Target, the DNA-binding domain of a cyanobacterial methylated-DNA-[protein]-cysteine S-methyltransferase: MAKSAAFARIKSQVLTLTYSIPVGRVSTYRSLGEHLDVMPRHVAYILTTLKEEEKADLPWYRVVSDNGAVSAPNPVKAKAQMELLAAEGVAIGPQKTILNFAAIFVAAPDLASGIPPQKRSHPAPELSD

Starting binder, an 83-residue miniprotein: MKKTKEEIKERFEEIIRAVFGVDPSNESPEFDKAIKEFNEMIDEGYSREELIEFIIEVFFRKFERKDREFYLDSVDYIFEDDD

This is the structural model for those sequences.
Amino acid sequence: MAKSAAFARIKSQVLTLTYSIPVGRVSTYRSLGEHLDVMPRHVAYILTTLKEEEKADLPWYRVVSDNGAVSAPNPVKAKAQMELLAAEGVAIGPQKTILNFAAIFVAAPDLASGIPPQKRSHPAPELSD
Amino acid sequence: MKKTKEEIKERFEEIIRAVFGVDPSNESPEFDKAIKEFNEMIDEGYSREELIEFIIEVFFRKFERKDREFYLDSVDYIFEDDD
């Protein structure tokens, strides 16, 4: 079945951003999502549902939850993600959290991906609070 | 390869935990209930159409209009053979 053009475009952009994360560095579902004007859950969905051939050359494990939490959906995938990060020199502590997260985090706007921020060019007025 | 009942259950749980676990306001007991109900519907022999309607209801409660393409893709991921 054909996927929608919007989904295919967003997926391609998520993969491109993910490829641009340097070895030993990480980004977050939230940072990628904000850059692409999608929710963090959309980024998590895309990276979780990749086929094995799509994962083989992609550093999917360099995308983590806020504050460096490794929150893969099952113990096998969580272990694999932590092992791949550790092989790159990333220190992971108790409760599956990256110990030096602030030092290795790269926000999506700072990635050398070639993808500009995807926010609308005509922002709606913000409600004051 | 054909999907087993067990693989369909696993894929639904995987999506629920990954997708909703990114947002800390989503409570684990609600996800456990949805996963349990889906697994029971499979064991009770509910049709693919009935299972899809349940998946959409779960996502519709939590997702906005811009999530539409993602939950439609999730149906394909959960049920379709990879061949």

The site centres on the target helix bearing Arg41, His42, Tyr45, Thr48 and Thr49, flanked by the N-terminal helix and the loop around Pro73. The binder meets it mainly with helices 1 and 4. Every structure and binding outcome here is computed; nothing has been measured. Each step changes the binder and is compared with the baseline, the best design so far.

## Step 1

Q: Binder Ala18 rests against target Thr48 and Pro73, Leu72 has no steady contact, and Tyr77 lies on target Thr49. Categorise p.Ala18Trp + p.Leu72Glu + p.Tyr77Trp: affinity-enhancing, affinity-reducing or affinity-neutral?

A: Strongly affinity-reducing, by prediction. No reliable pose emerges. Two tryptophans may crowd this interface, but no single change can be blamed.

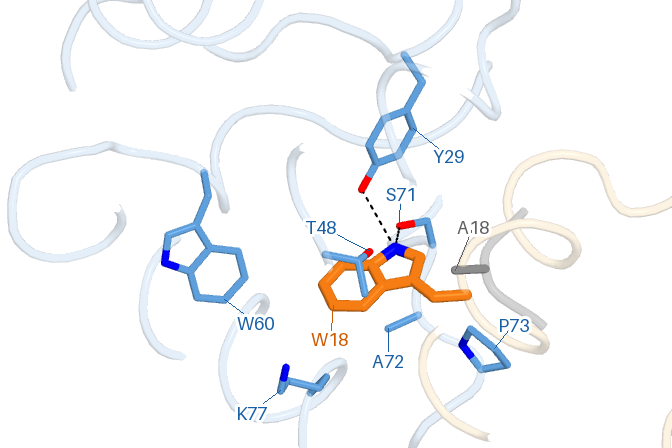
Position 18 with p.Ala18Trp near target Thr48 and Pro73, with the old side chain gray, the new one orange and target residues blue. Dashes in these pictures mark polar contacts in a single prediction; some don't hold up in repeat predictions, and the text doesn't count them.

## Step 2

Q: In binder helix 4, Asp67 forms a salt bridge with target Arg41 and a hydrogen bond with His42. Asp76 grazes target Met1, while loop residue Glu80 has no steady partner. True or false: p.Asp67Thr + p.Asp76Met + p.Glu80Ile strengthens predicted binding.

A: False; it gets far weaker, and the binder's placement is uncertain. Threonine cannot form the salt bridge, which may contribute.

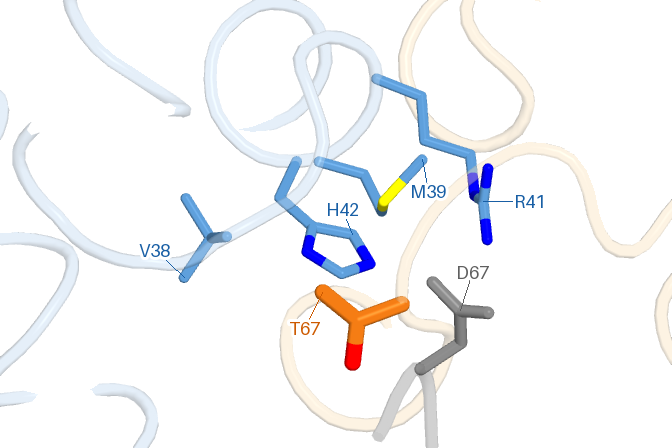
The p.Asp67Thr change, overlaid on the baseline pose, beside target Arg41 and His42.

## Step 3

Q: Binder Glu64 brushes target Arg41, Glu69 brushes target Ser4 and Phe7, and Tyr77 covers target Thr49. Any binding benefit from p.Glu64Met + p.Glu69Gln + p.Tyr77Phe?

A: None. It is a large predicted liability, with no trustworthy pose. Two charges and a hydroxyl disappear together, so the cause is unresolved.

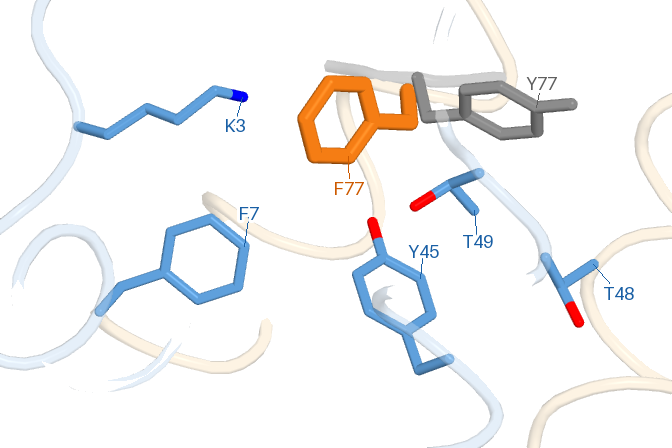
The p.Tyr77Phe change, overlaid on the baseline pose, near target Tyr45, Thr48 and Thr49.

## Step 4

Q: Binder Glu64 skims target Arg41, Asp67 engages target Arg41 and His42, and Leu72 lacks a steady partner. Judge p.Glu64Asp + p.Asp67Glu + p.Leu72Glu: does predicted binding drop?

A: No, it climbs sharply, and all three changes enter the baseline. Asp64 has no steady contact, Glu67 keeps the salt bridge and hydrogen bond, and Glu72 lightly touches target Met1, Ala2, Lys3 and Tyr45. The pose shifts, bringing binder Tyr71 against target His42. A longer acid at 67 may permit better seating, and an acid at 72 should suit the nearby lysine, but neither is tested alone.

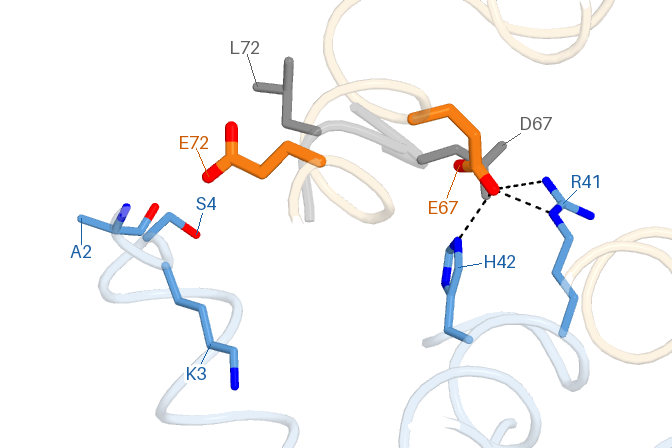
The p.Asp67Glu + p.Leu72Glu changes with target Lys3, Arg41 and His42.

## Step 5

Q: Binder Ala18, in helix 1, now sits against target Ala44. Categorise p.Ala18Trp alone: affinity-enhancing, affinity-reducing or affinity-neutral?

A: Strongly affinity-reducing in the prediction. Trp18 reaches target Tyr29, Thr48, Ser71, Ala72 and Pro73 and hydrogen-bonds to Thr48, while binder Asp82 leaves target Lys51. These contacts do not explain the loss: touching more is no guarantee of improvement.

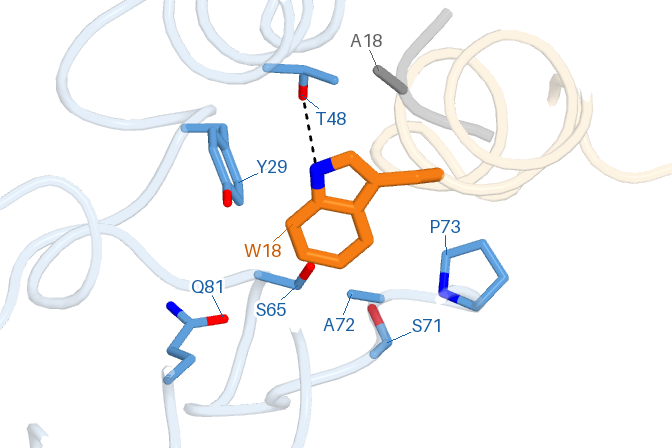
The p.Ala18Trp change among target Tyr29, Thr48, Ser71, Ala72 and Pro73.

## Step 6

Q: Binder Ala18 touches target Ala44. Binder Tyr71 hydrogen-bonds to target Arg41 and lies against His42 and Tyr45, while binder Tyr77 covers target Thr49 and hydrogen-bonds to the Thr48 backbone. True or false: p.Ala18Trp + p.Tyr71Phe + p.Tyr77Trp strengthens predicted binding.

A: False; it gets far weaker, with no dependable pose. Since p.Ala18Trp already fares badly on this baseline, little can be inferred about the other two.

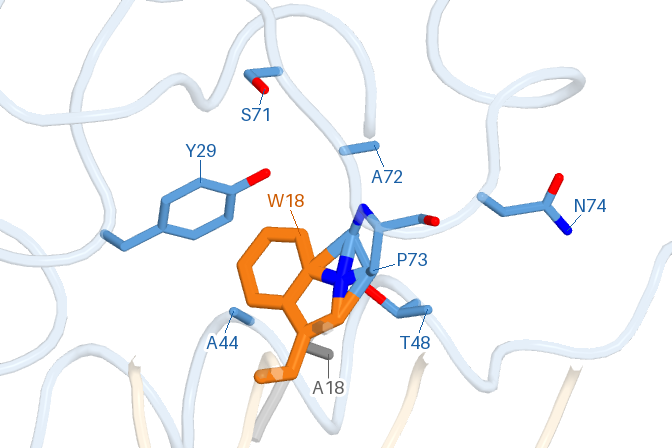
The p.Ala18Trp change near target Tyr29, Ala44, Thr48 and Pro73.

## Step 7

Q: Binder loop residue Asp23 grazes target Arg30, Met39 and Pro40. Binder Tyr71 engages target Arg41, His42 and Tyr45, and Glu72 brushes the target's N-terminus. Any binding benefit from p.Asp23Tyr + p.Tyr71Phe + p.Glu72Leu?

A: None. The predicted cost is large and the pose unresolved. Removing acids near target Arg30 and Lys3 may weaken charge attraction.

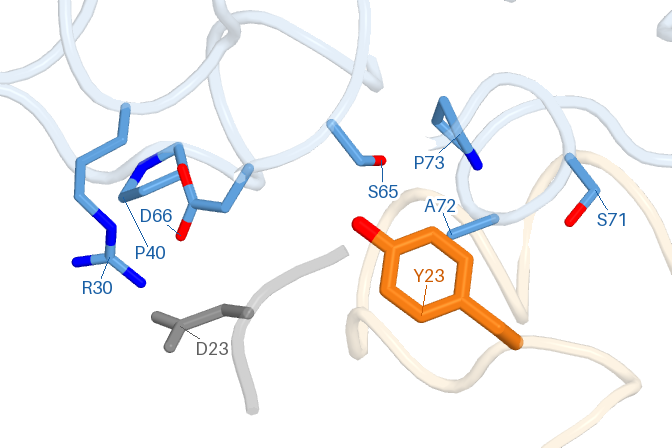
The p.Asp23Tyr change, overlaid on the baseline pose, near target Arg30, Pro40 and Asp66.

## Step 8

Q: Binder Ala18 touches target Ala44, Phe31 in helix 2 has no steady target contact, and Tyr71 meets target Arg41, His42 and Tyr45. Judge p.Ala18Trp + p.Phe31Ala + p.Tyr71Phe: does predicted binding drop?

A: No, it climbs, and this becomes the baseline. Trp18 nestles among target Tyr29, Ala44, Thr48, Ala72 and Pro73, hydrogen-bonding to Thr48. Phe71 loses the hydrogen bond to Arg41 but packs against it, His42 and Tyr45. The pose shifts, and binder Val22 leaves the target. Ala31 stays off the interface, yet trimming this side chain may let the binder adjust around Trp18. That remains an inference, as the changes arrive together.

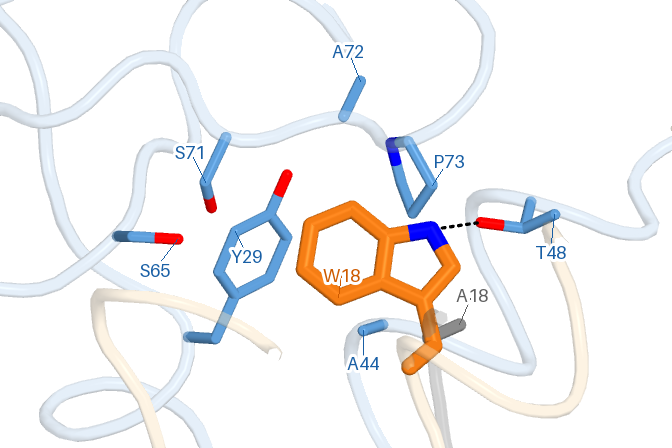
The p.Ala18Trp change amid target Tyr29, Ala44, Thr48, Ala72 and Pro73.

## Step 9

Q: Binder Glu69, in helix 4, only just reaches target Lys3. Categorise p.Glu69Asp: affinity-enhancing, affinity-reducing or affinity-neutral?

A: Predicted to be strongly affinity-reducing. Asp69 has no steady contact and the pose moves, separating binder Glu14, Val19 and Phe71 from target Thr48, Tyr45 and Arg41, respectively. Aspartate's shorter reach and poorer helix propensity may both matter.

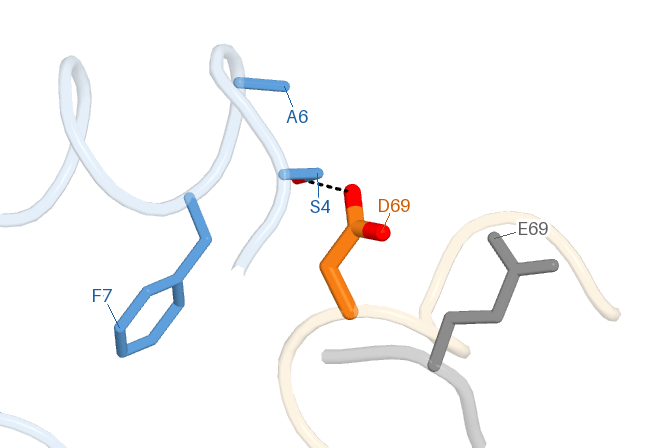
The p.Glu69Asp change near target Ser4, Ala6 and Phe7.

## Step 10

Q: Binder Phe71 lies against target Arg41, His42 and Tyr45, with a backbone hydrogen bond to Tyr45. True or false: p.Phe71Val strengthens predicted binding.

A: False; it gets far weaker, and no convincing pose remains. Small, branched valine probably cannot cover the surface that a tyrosine or phenylalanine ring spans.

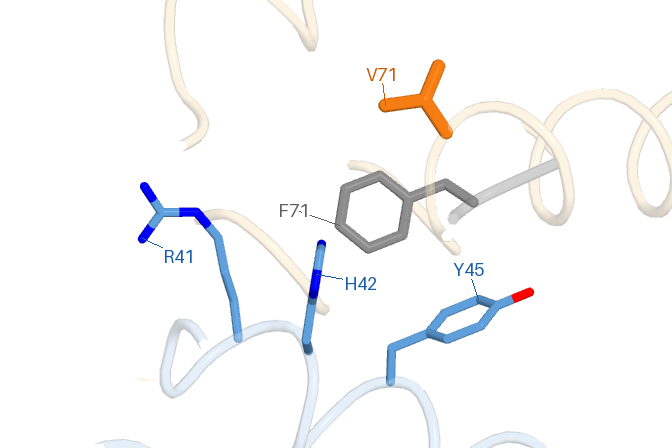
The p.Phe71Val change beside target Arg41, His42 and Tyr45.

## Step 11

Q: In binder helix 1, Glu14 touches target Thr48 and forms a salt bridge with target Lys77, while Ile15 rests on target Tyr45. Binder Phe63 has no steady contact. Any binding benefit from p.Glu14Arg + p.Ile15Val + p.Phe63Tyr?

A: None. It is a major predicted liability, without a reliable pose. Arginine could repel Lys77 and valine could cover less of Tyr45, but their effects cannot be separated.

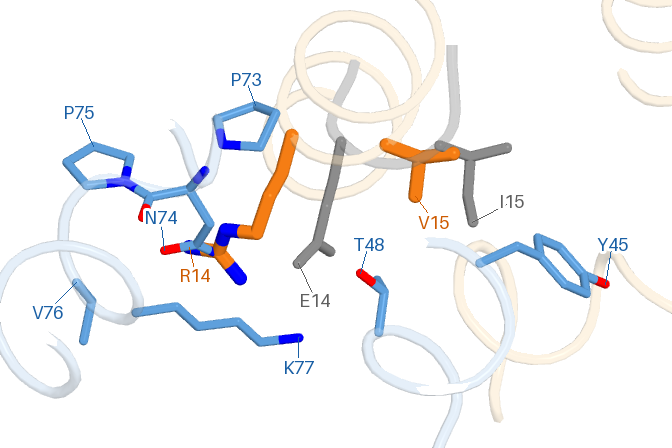
The p.Glu14Arg + p.Ile15Val changes, overlaid on the baseline pose, near target Tyr45, Thr48 and Lys77.

## Step 12

Q: Binder Tyr77 lies over target Thr48 and Thr49 and hydrogen-bonds to target Lys77. Judge p.Tyr77Trp: does predicted binding drop?

A: No, it climbs, and Trp77 joins the baseline. It keeps both threonine contacts but gives up the hydrogen bond. Elsewhere, binder Glu72 gains a salt bridge with target Lys3 as binder Asp73 leaves that lysine. The broader ring probably covers the threonines better in this pose, a benefit unseen in the combinations of steps 1 and 6.

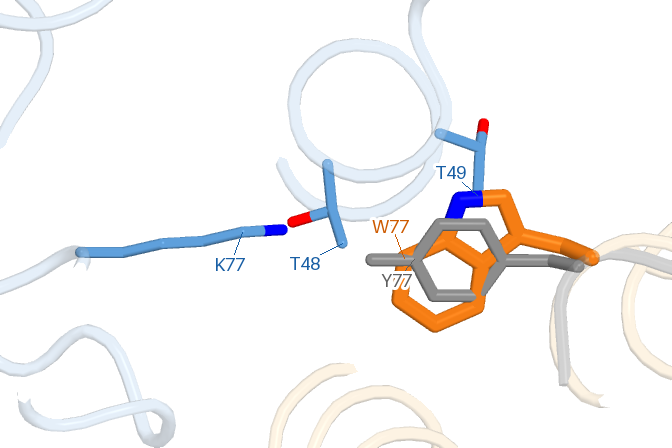
The p.Tyr77Trp change with target Thr48, Thr49 and Lys77.

## Step 13

Q: Binder Glu69 now packs against target Lys3. Categorise p.Glu69Ile: affinity-enhancing, affinity-reducing or affinity-neutral?

A: Affinity-reducing, as modelled. Ile69 has no steady contact, and binder Asp73 touches target Lys3 but loses its backbone hydrogen bond to target Tyr45. Taken with step 9, this suggests that both length and negative charge matter here.

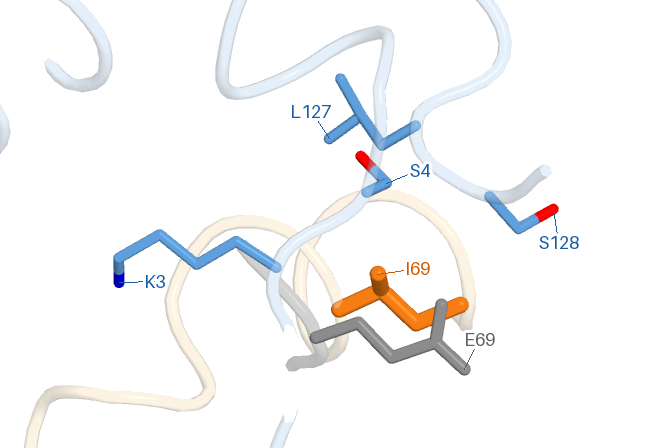
The p.Glu69Ile change near target Lys3 and Ser4.

## Step 14

Q: Binder Asp23 hydrogen-bonds to the backbone of target Asp66, despite their like charges. Binder Glu67 engages target Arg41 and His42, and Trp77 covers target Thr48 and Thr49. True or false: p.Asp23Tyr + p.Glu67Asp + p.Trp77Tyr strengthens predicted binding.

A: False; it gets far weaker, and the placement is uncertain. Tyr23 removes a like-charge pairing but may be too bulky, while the other changes undo step 12 and part of step 4.

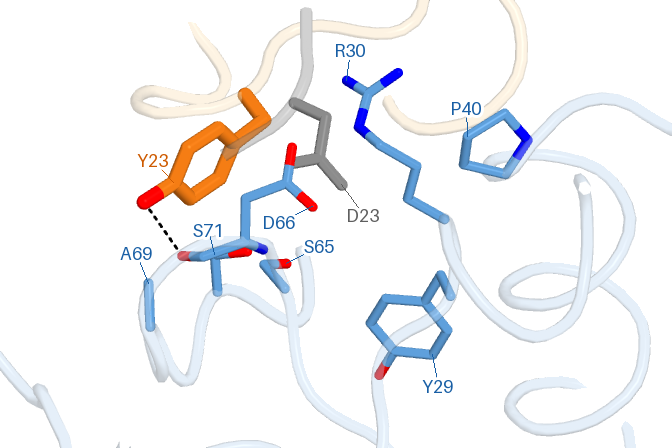
The p.Asp23Tyr change near target Arg30, Ser65, Asp66 and Ser71.

## Step 15

Q: Binder Phe63, in the loop before helix 4, makes only glancing contact with target Arg41. Any binding benefit from p.Phe63Met?

A: None. The predicted penalty is large. Met63 has no steady contact, and other links vanish: binder Asn26 to target Ser71, the binder Phe71 backbone to target Tyr45, and the salt bridge from binder Glu72 to target Lys3. Such scattered losses suggest that the phenyl ring supports the binder's shape.

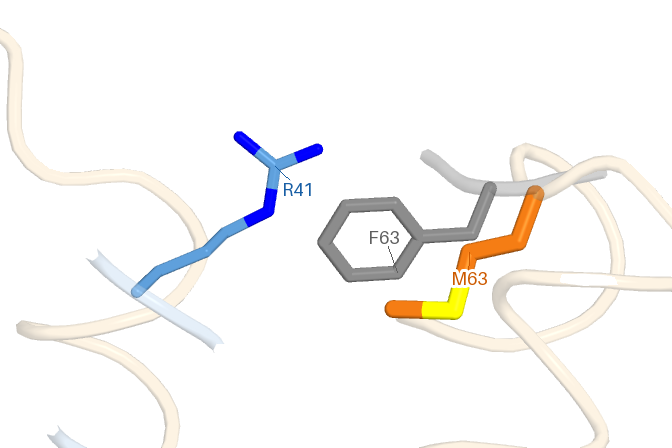
The p.Phe63Met change beside target Arg41.

## Step 16

Q: Binder Glu14 and Glu67 form salt bridges with target Lys77 and Arg41, respectively, and the binder Asp73 backbone hydrogen-bonds to target Tyr45. Judge p.Glu14Arg + p.Glu67Met + p.Asp73Gly: does predicted binding drop?

A: Yes, it drops steeply, leaving no credible pose. Neither salt bridge can form, and glycine may loosen helix 4; any of these could contribute.

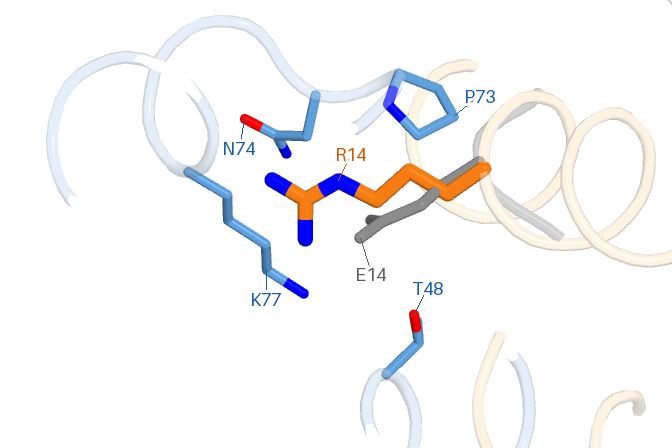
The p.Glu14Arg change, overlaid on the baseline pose, near target Thr48, Pro73 and Lys77.

## Step 17

Q: Binder Trp18 fills the space between target Tyr29, Thr48 and Pro73, Asp23 contacts target Asp66, and Glu72 pairs with target Lys3. Categorise p.Trp18Glu + p.Asp23Tyr + p.Glu72Leu: affinity-enhancing, affinity-reducing or affinity-neutral?

A: Strongly affinity-reducing by prediction, with no settled pose. Putting a charge on a largely nonpolar patch and removing a salt bridge are plausible causes, though neither is isolated.

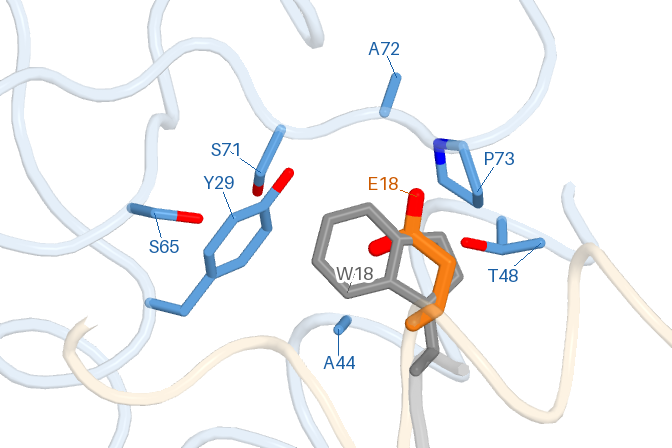
The p.Trp18Glu change among target Tyr29, Ala44, Thr48 and Pro73.

## What this target wants

The best design comes from step 12 and carries p.Ala18Trp + p.Phe31Ala + p.Glu64Asp + p.Asp67Glu + p.Tyr71Phe + p.Leu72Glu + p.Tyr77Trp. It is predicted to bind far better than the start, with a confidently modelled interface.

Final binder: MKKTKEEIKERFEEIIRWVFGVDPSNESPEADKAIKEFNEMIDEGYSREELIEFIIEVFFRKFDRKEREFFEDSVDWIFEDDD

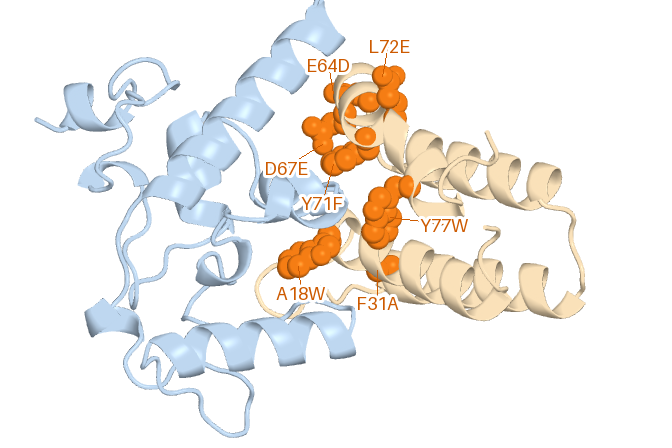
The final complex, with the target pale blue, the binder pale orange and side chains that differ from the start as orange spheres.

The predictions favor an aromatic centre: binder Phe71 against target Arg41, His42 and Tyr45, and binder Trp77 over target Thr48 and Thr49. Binder Trp18 fits between target Tyr29 and Pro73, but is favored only in designs that also have Ala31 and Phe71. Binder Phe70, against target Phe7, Ile10 and Ile46, is never varied. Target Tyr45 is a hub, touching binder Ile15 and hydrogen-bonding to the helix 4 backbone.

Around this centre, the favored designs place glutamates opposite positive charges: binder 14 with target Lys77, 67 with Arg41, and 69 and 72 with Lys3. Only position 69 is tested alone.

The predictions argue against shortening Glu69 or making it nonpolar, shrinking Phe71 to valine, and swapping Phe63 for methionine, despite its slight contact. Arg14, Tyr23 and uncharged residues at 67 also appear best avoided, though they occur only in combined changes.